Engineer: A tryptophan sits on a strand of our target, an FHA domain-containing protein from bacteria, with a proline-rich loop nearby.

The target sequence is: MPDAPAPDAPAPETQEAPVAPPQRRPRHTPPSRALAQAWVVELWVDPDWYAVQQTAETIPSPGVPDIVLLTRSSALVGRPSGSLGARPDVDAGIDSAVSRRHAQLTSDGRRWWIEDLGSSNGTFVGTVGEPLPSTPITPGQRVELDRDDRIYVGAWTRLVLRPATESEQRGTG

The starting minibinder, 63 residues long, is: QQRLRLPQFDTREEFEAYVREYEREFRLMAKRNPRLRPYYEQQYRQFNQELRSYWDDYFRRQQ

Predicted complex (target, then binder):
Amino acid sequence: MPDAPAPDAPAPETQEAPVAPPQRRPRHTPPSRALAQAWVVELWVDPDWYAVQQTAETIPSPGVPDIVLLTRSSALVGRPSGSLGARPDVDAGIDSAVSRRHAQLTSDGRRWWIEDLGSSNGTFVGTVGEPLPSTPITPGQRVELDRDDRIYVGAWTRLVLRPATESEQRGTG
Amino acid sequence: QQRLRLPQFDTREEFEAYVREYEREFRLMAKRNPRLRPYYEQQYRQFNQELRSYWDDYFRRQQ
């Protein structure tokens, strides 16, 4: 039973209810599921990607990645939005060319896909050791990721997806 | 989702495997764009200062 996420609300407790799908079994929105094996997204600064993007932004120069633990089968990649009260699961907000809702990572527990959510600057998938991708993935189309794929977003951000180590899965960050 | 400070390892072997993959990728990226080699070398130096020094020291103390 979907429902419009736009409640009209206030006194609209005249809304439904009574009639409403009184609560038998939940049938709503399947949630992001917990993964048996945790994964990590590493967020790297990529100077080669930066050079191609021809942006006026100053590129940072960190030599270690930011690390995000992924324990659920769905993760939003993006930049925080204060006005929407939303935080992405993979926060790439240091890169201002990343959209608030940029891309969605999804998993069946073993494989991962990425889907661009209509980002302003696109989501690009390339293979390590090959030329940088020049064509973004088609928005709304899920692309399966393999071990040697790298994801490029924003002005300089490269994402690397890998299984978490045992230590990382324990959350000792 | 949870943000971690650094990649985490239980054993020296895991850490060394991670470092080997990083070094392989570093060489491939520097080959792809030789004009950026100084930048990649600076990143590699920072990687050594922040990650390798930390984990080498950690594992040395466990022996």

How do they meet?

Analyst: Every structure and binding effect here is inferred by computation, not observed. That tryptophan, target Trp44, lies against binder Tyr22 in the first helix. The binder's second helix covers target Pro47 and the loop from Ile59 to Gly63, while its N-terminal loop reaches target Ile67 and Ser167. Each step modifies the template, meaning the best design so far.

Engineer: Binder Phe9, in that N-terminal loop, only grazes target Thr165 and Ser167. What does Phe9→Tyr do?

Analyst: It is predicted to be strongly deleterious. No reliable bound arrangement emerges, and such faint contacts do not explain why a hydroxyl matters so much.

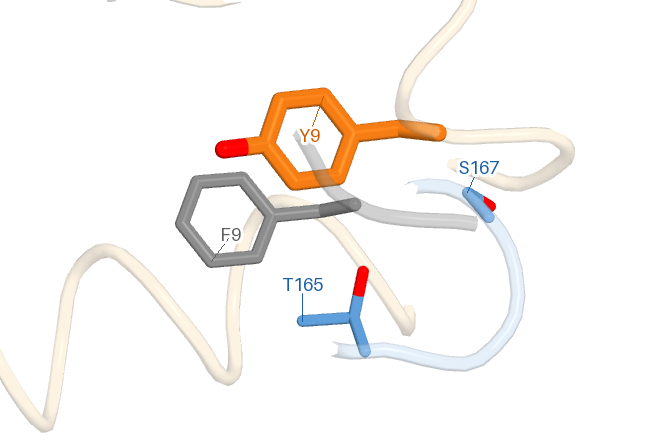
Phe9→Tyr near target Thr165 and Ser167, with the old side chain gray, the new one orange and target residues blue. Throughout, dashed lines are the polar contacts of just the one model drawn; the text follows the consensus of the predictions, so the two can differ.

Engineer: Next door, Gln8 hydrogen-bonds through its backbone to target Thr165 and Glu168 and rests against Ser167 and Glu168. What about Gln8→Tyr?

Analyst: The variant is far less likely to bind, by the model. Tyr8 bonds to target Ser167 instead and leans on Ser167 and Gly173. The bulky ring may pull the loop out of register.

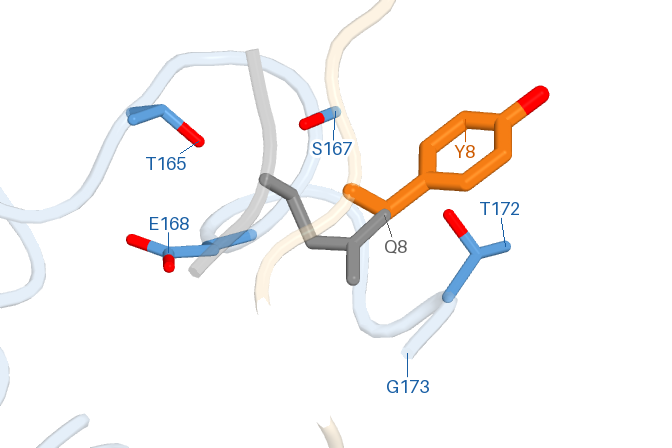
Gln8→Tyr with target Thr165, Ser167, Glu168 and Gly173.

Engineer: And Gln8→Arg/Glu25→Arg? Besides changing that loop residue, it replaces a first-helix glutamate that touches target Val128 and forms a salt bridge with Arg150.

Analyst: The pair is predicted to be strongly deleterious, and the binder cannot be placed with confidence. Charge repulsion from target Arg150 is plausible, but neither replacement is isolated.

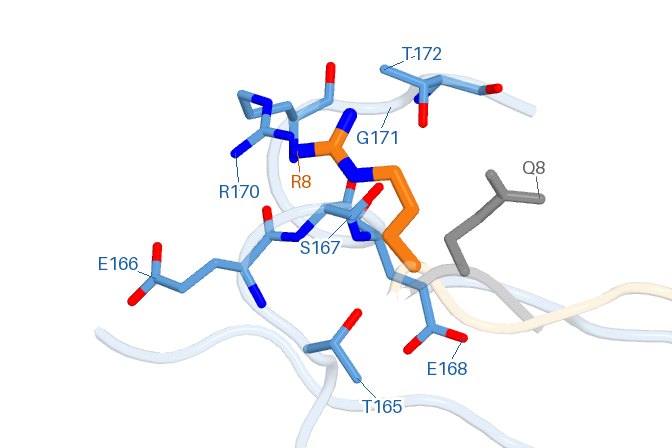
Gln8→Arg, overlaid on the earlier design's pose, near target Thr165, Ser167 and Glu168.

Engineer: Leu51, in the binder's second helix, brushes target Val64. How does Leu51→Gln fare?

Analyst: By the model, it is less likely to bind. Gln51 has no stable target contact, and binder Gln43 and Gln46 lose contacts with target Pro62. A nonpolar side chain here may help seat the helix.

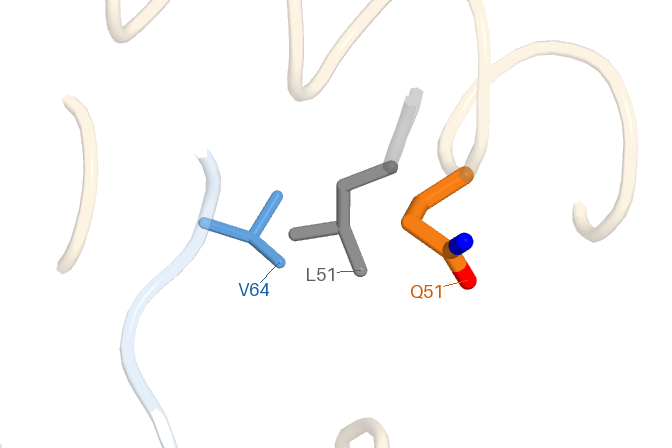
Leu51→Gln beside target Val64.

Engineer: Take Glu25→Arg/Leu36→Ala. Binder Glu25 pairs with target Arg150, and Leu36, in the second helix, lies against target Pro47 and Asp48.

Analyst: That design is much less likely to bind, by the model, and yields no dependable complex. The reversed charge, the smaller nonpolar side chain or both could be responsible.

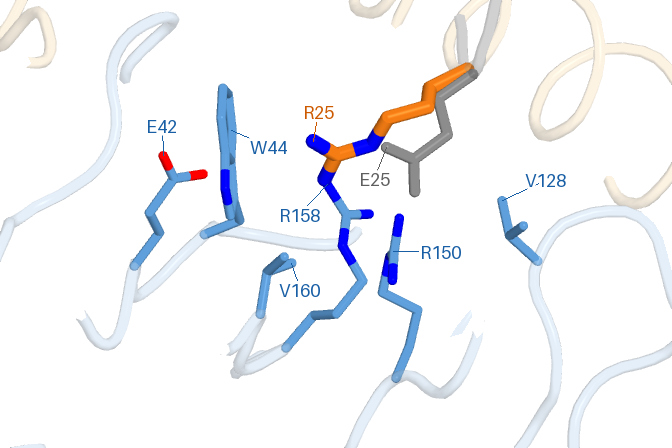
Glu25→Arg, overlaid on the earlier design's pose, near target Val128, Arg150 and Arg158.

Engineer: Back at the ring that skims target Thr165 and Ser167, what about Phe9→His?

Analyst: A strongly deleterious effect is predicted. His9 keeps those light contacts, so they offer no explanation. Since tyrosine also fares poorly, the loop's shape may depend on a nonpolar ring.

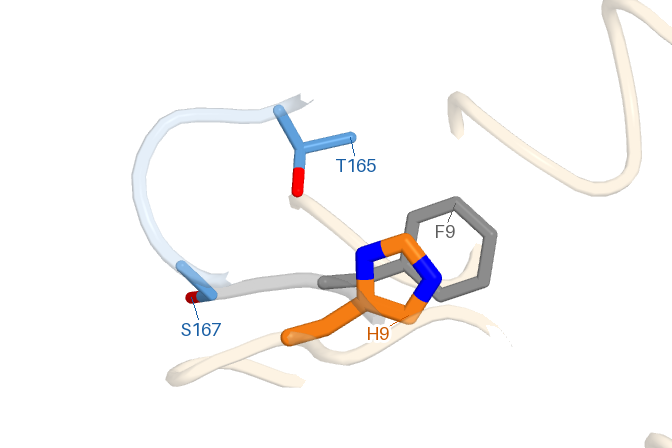
Phe9→His with target Thr165 and Ser167.

Engineer: In the same loop, Asp10 touches target Ser167, bonds to its backbone and forms a salt bridge with Arg170. What follows from Asp10→Leu?

Analyst: It is predicted to be deleterious. Leu10 still touches target Ser167 but supplies neither polar interaction, which suggests that the carboxylate matters.

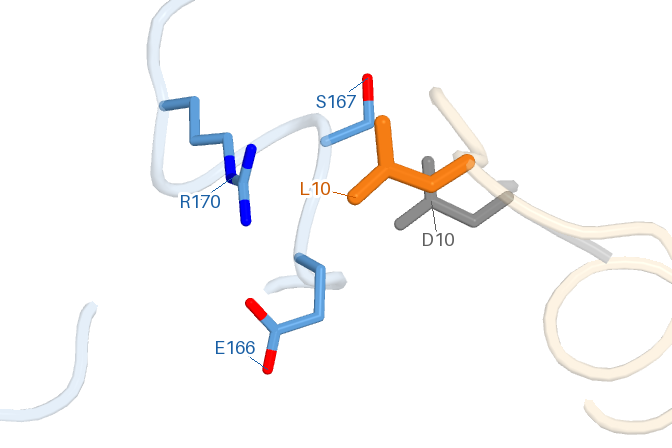
Asp10→Leu with target Glu166, Ser167 and Arg170.

Engineer: Arg5→Gly/Asn33→Ala changes two binder loops. Arg5 just reaches target Gly173, and Asn33 hydrogen-bonds to target Asp48.

Analyst: This design is more likely to bind, by the model, and becomes the template. Gly5 grazes target Pro65 and Ile67, while Ala33 gives up the hydrogen bond and only brushes Asp48. Binder Leu6 now meets target Val64, and binder Gln43 meets target Pro47. The loops may settle more easily, though neither replacement can take sole credit.

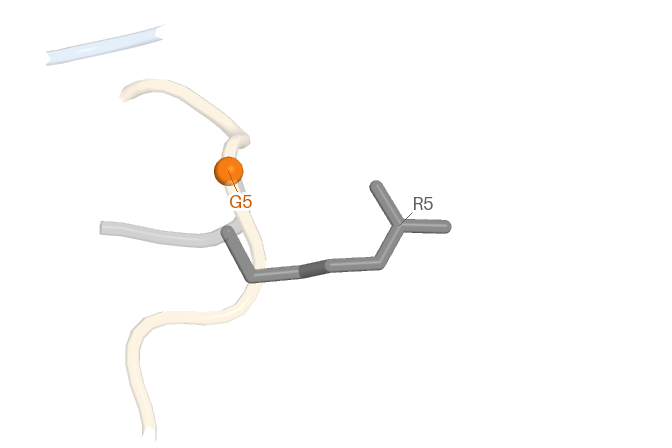
Arg5→Gly, with no target residue near enough to draw.

Engineer: On this template, second-helix Gln43 bonds to the backbone of target Val45 and Pro62 and contacts Pro47 and Gly63. What does Gln43→Lys do?

Analyst: It is predicted to be highly deleterious, leaving no trustworthy pose. An amide can both donate and accept hydrogen bonds, whereas lysine only donates and probably brings a charge into a confined spot.

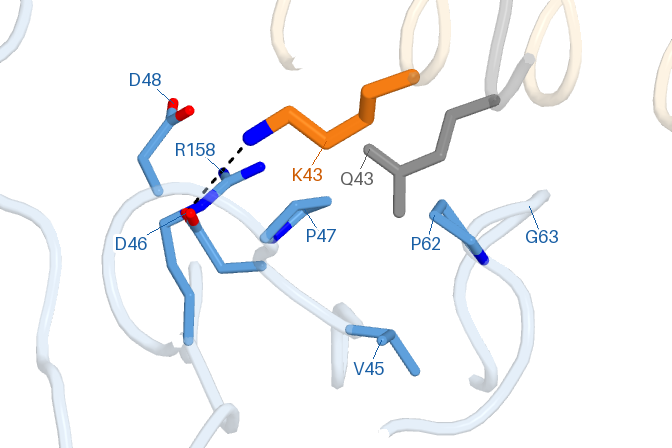
Gln43→Lys among target Val45, Pro47, Pro62 and Gly63.

Engineer: Binder Leu51 now lightly touches target Val64 and Pro65. How does Leu51→Gln do in this setting?

Analyst: It is far less likely to bind than the template, by the model. Gln51 does rest on target Val64, but binder Pro7 and Tyr18 lose their packing against target Pro65 and Glu42, respectively. Again, polarity here may disturb how the binder sits.

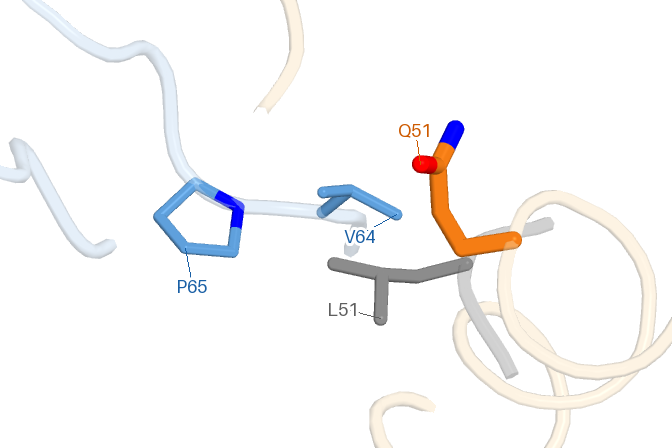
Leu51→Gln with target Val64 and Pro65.

Engineer: Tyr40, on the same helix, lies against target Pro47 and bonds to the backbone of Asp48. And Tyr40→Thr?

Analyst: The replacement is predicted to be strongly deleterious. Thr40 hardly reaches target Pro47, and the hydrogen bond is gone. Aromatic rings pack well against proline, and threonine is probably too short to substitute.

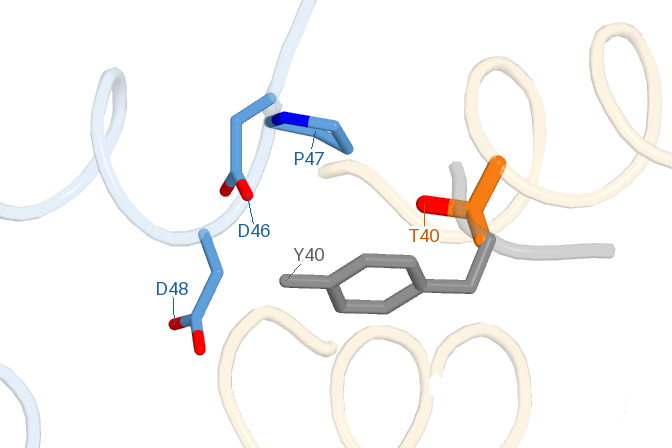
Tyr40→Thr beside target Asp46, Pro47 and Asp48.

Engineer: Consider Glu25→Arg/Gln46→Met. Binder Glu25 still pairs with target Arg150, while second-helix Gln46 bonds to the backbone of target Ser61 and Gly63 and touches Pro62.

Analyst: By the model, this one is much less likely to bind. Arg25 sits near the like charge of target Arg158, and Met46 touches target Gly63 without hydrogen bonding. Every variant carrying Arg25 fares badly, consistent with repulsion, but each carries another replacement too.

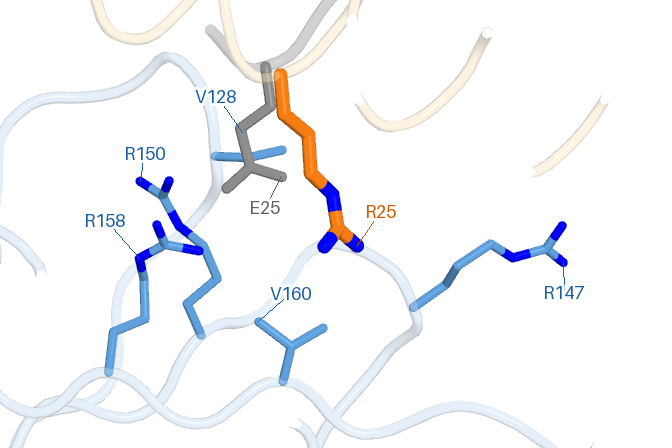
Glu25→Arg near target Val128, Arg147, Arg150 and Arg158.

Engineer: What about Gln8→Pro, where the binder's backbone bonds to target Thr165 and Glu168?

Analyst: It is predicted to be severely deleterious. Pro8 loses those bonds and merely skims target Ser167. Proline lacks a backbone NH and restricts the chain's shape, either of which could unseat this loop.

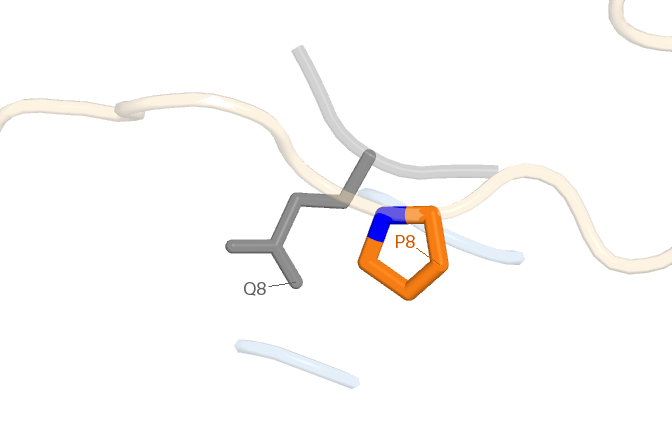
Gln8→Pro, with the old binder overlaid on the new pose and no target residue near enough to draw.

Engineer: Glu50, in the second helix, has a glancing contact with target Val64. Does Glu50→Gln matter?

Analyst: It is predicted to be neutral, so the template stays. Gln50 makes the same contact, suggesting that the charge contributes little.

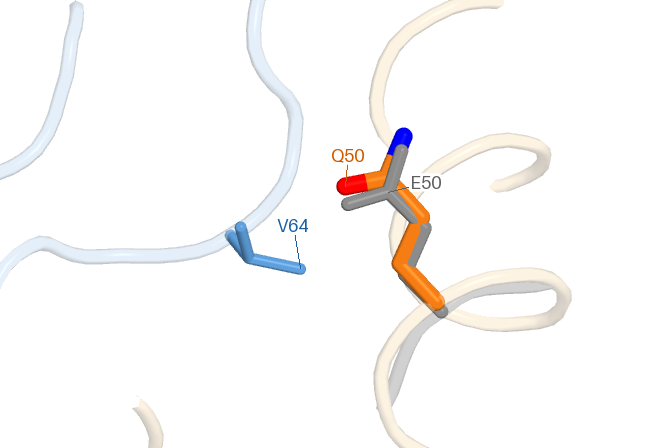
Glu50→Gln beside target Val64.

Engineer: And Leu51→Ile, at the neighbor that brushes target Val64 and Pro65?

Analyst: That variant is about as likely to bind, by the model, and is not carried forward. Ile51 nestles against target Val64. Set beside glutamine, this suggests that nonpolar character matters more than exact shape.

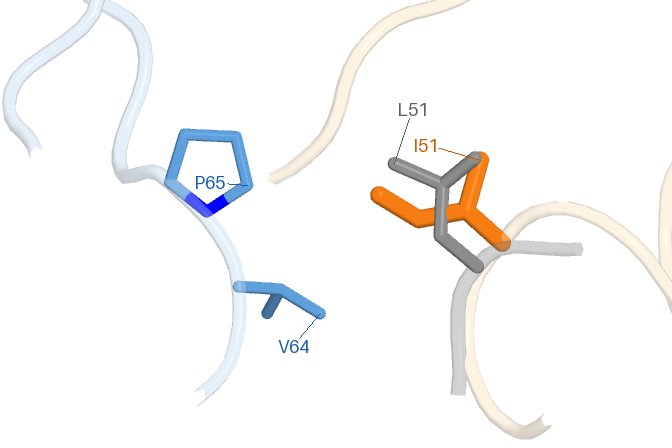
Leu51→Ile with target Val64 and Pro65.

Engineer: The next step is Arg3→Leu/Gln43→Trp. In the template, loop residue Arg3 grazes target Ile67 and Val68, and Gln43 bonds to the backbone of target Val45 and Pro62.

Analyst: Together they are predicted to be strongly deleterious. Leu3 stays peripheral. Trp43 spreads over target Trp44, Val45, Pro47 and Pro62 and bonds to the backbone of Gly63, but glutamine's hydrogen bonds are lost. As with lysine, losing the amide may be the cost, though Leu3 could contribute.

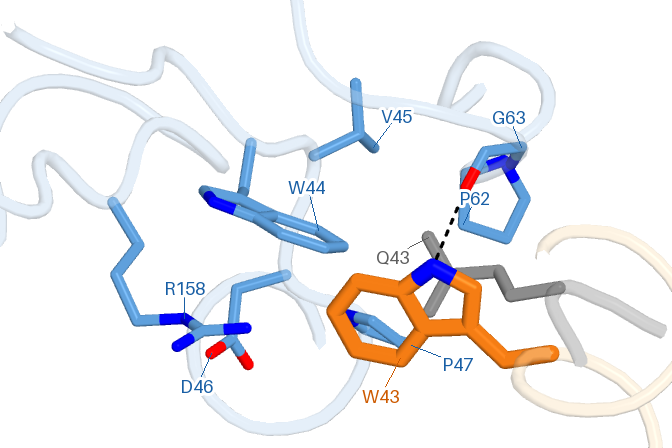
Gln43→Trp among target Trp44, Val45, Pro47, Pro62 and Gly63.

Engineer: Gln1, at the binder's N-terminus, has no lasting target contact. What about Gln1→Gly?

Analyst: It is predicted to be beneficial and joins the template. Gly1 forms a backbone-to-backbone hydrogen bond with target Asp89, perhaps because glycine's flexibility lets the chain end approach.

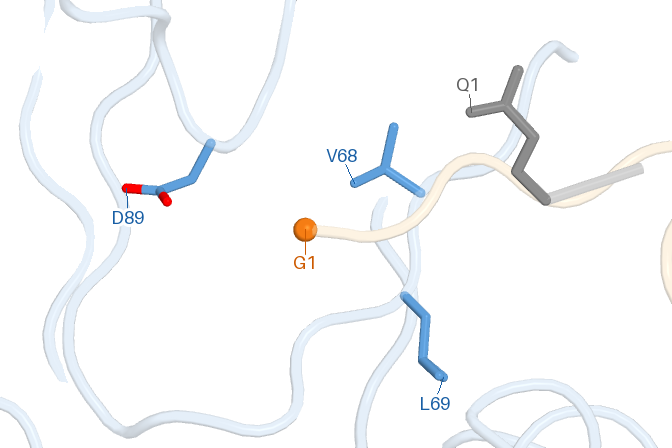
Gln1→Gly, with the old binder overlaid on the new pose, near target Val68, Leu69 and Asp89.

Engineer: Second-helix Phe47 rests on target Trp44. How does Phe47→His fare?

Analyst: The design is more likely to bind, by the model, and is the new template. His47 keeps target Trp44 and adds Pro65, while binder Glu25 gains a salt bridge with target Arg158. A smaller, more polar ring may fit better between the tryptophan and the loop.

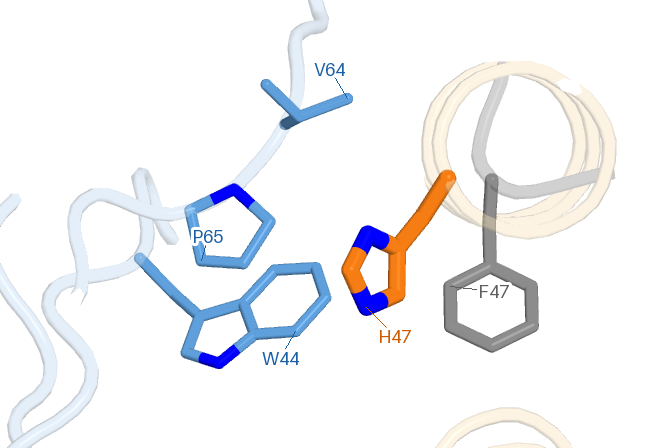
Phe47→His with target Trp44, Val64 and Pro65.

Engineer: Binder Gln2 pairs backbone to backbone with target Leu69. What does Gln2→Glu do?

Analyst: The predicted effect is neutral, and the template is unchanged. Glu2 keeps that bond, which presumably depends little on the side chain.

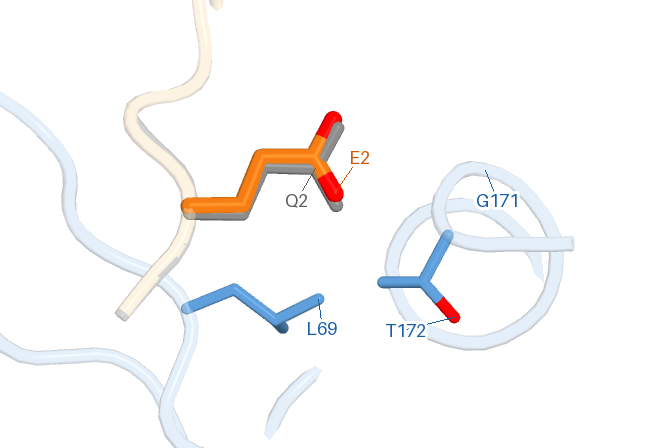
Gln2→Glu near target Leu69, Gly171 and Thr172.

Engineer: Which design comes out best overall?

Analyst: The one carrying Gln1→Gly/Arg5→Gly/Asn33→Ala/Phe47→His. By the model, it is far more likely to bind than the starting design, and its interface is predicted with confidence.

Its sequence is: GQRLGLPQFDTREEFEAYVREYEREFRLMAKRAPRLRPYYEQQYRQHNQELRSYWDDYFRRQQ

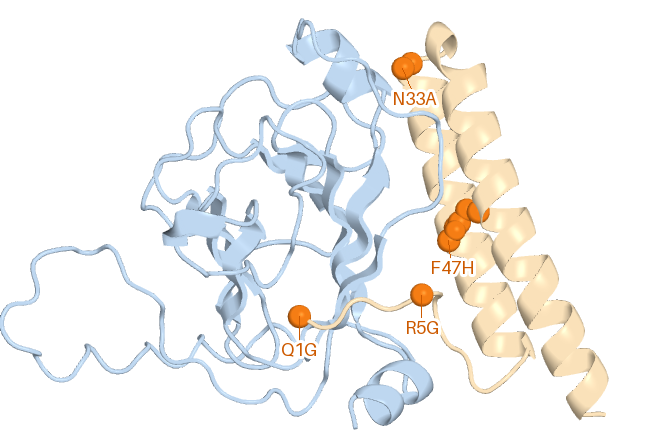
The final complex, with the target pale blue, the binder pale orange and the side chains changed from the start as orange spheres.

Engineer: So what does this target want from a binder?

Analyst: The predictions favor an N-terminal loop that lays its backbone along target Asp89, Leu69 and Ile67, then Thr165 and Glu168. In that loop they favor glycine at position 1, glutamine at 8, phenylalanine at 9, and aspartate at 10 facing target Arg170. Binder Gly5 and Ala33 are supported only as a pair.

On the binder's helices, they favor tyrosine at 40 over target Pro47, glutamine at 43 bonding to the target's backbone, histidine at 47 against target Trp44 and Pro65, and a nonpolar side chain at 51. An acid at 25 appears to suit target Arg150 and Arg158, though that evidence comes from paired replacements. Binder positions 2 and 50 accept either glutamate or glutamine.

They disfavor tyrosine or proline at binder position 8, more polar rings at 9, leucine at 10, threonine at 40, lysine at 43 and glutamine at 51, and probably also arginine at 25 and tryptophan at 43.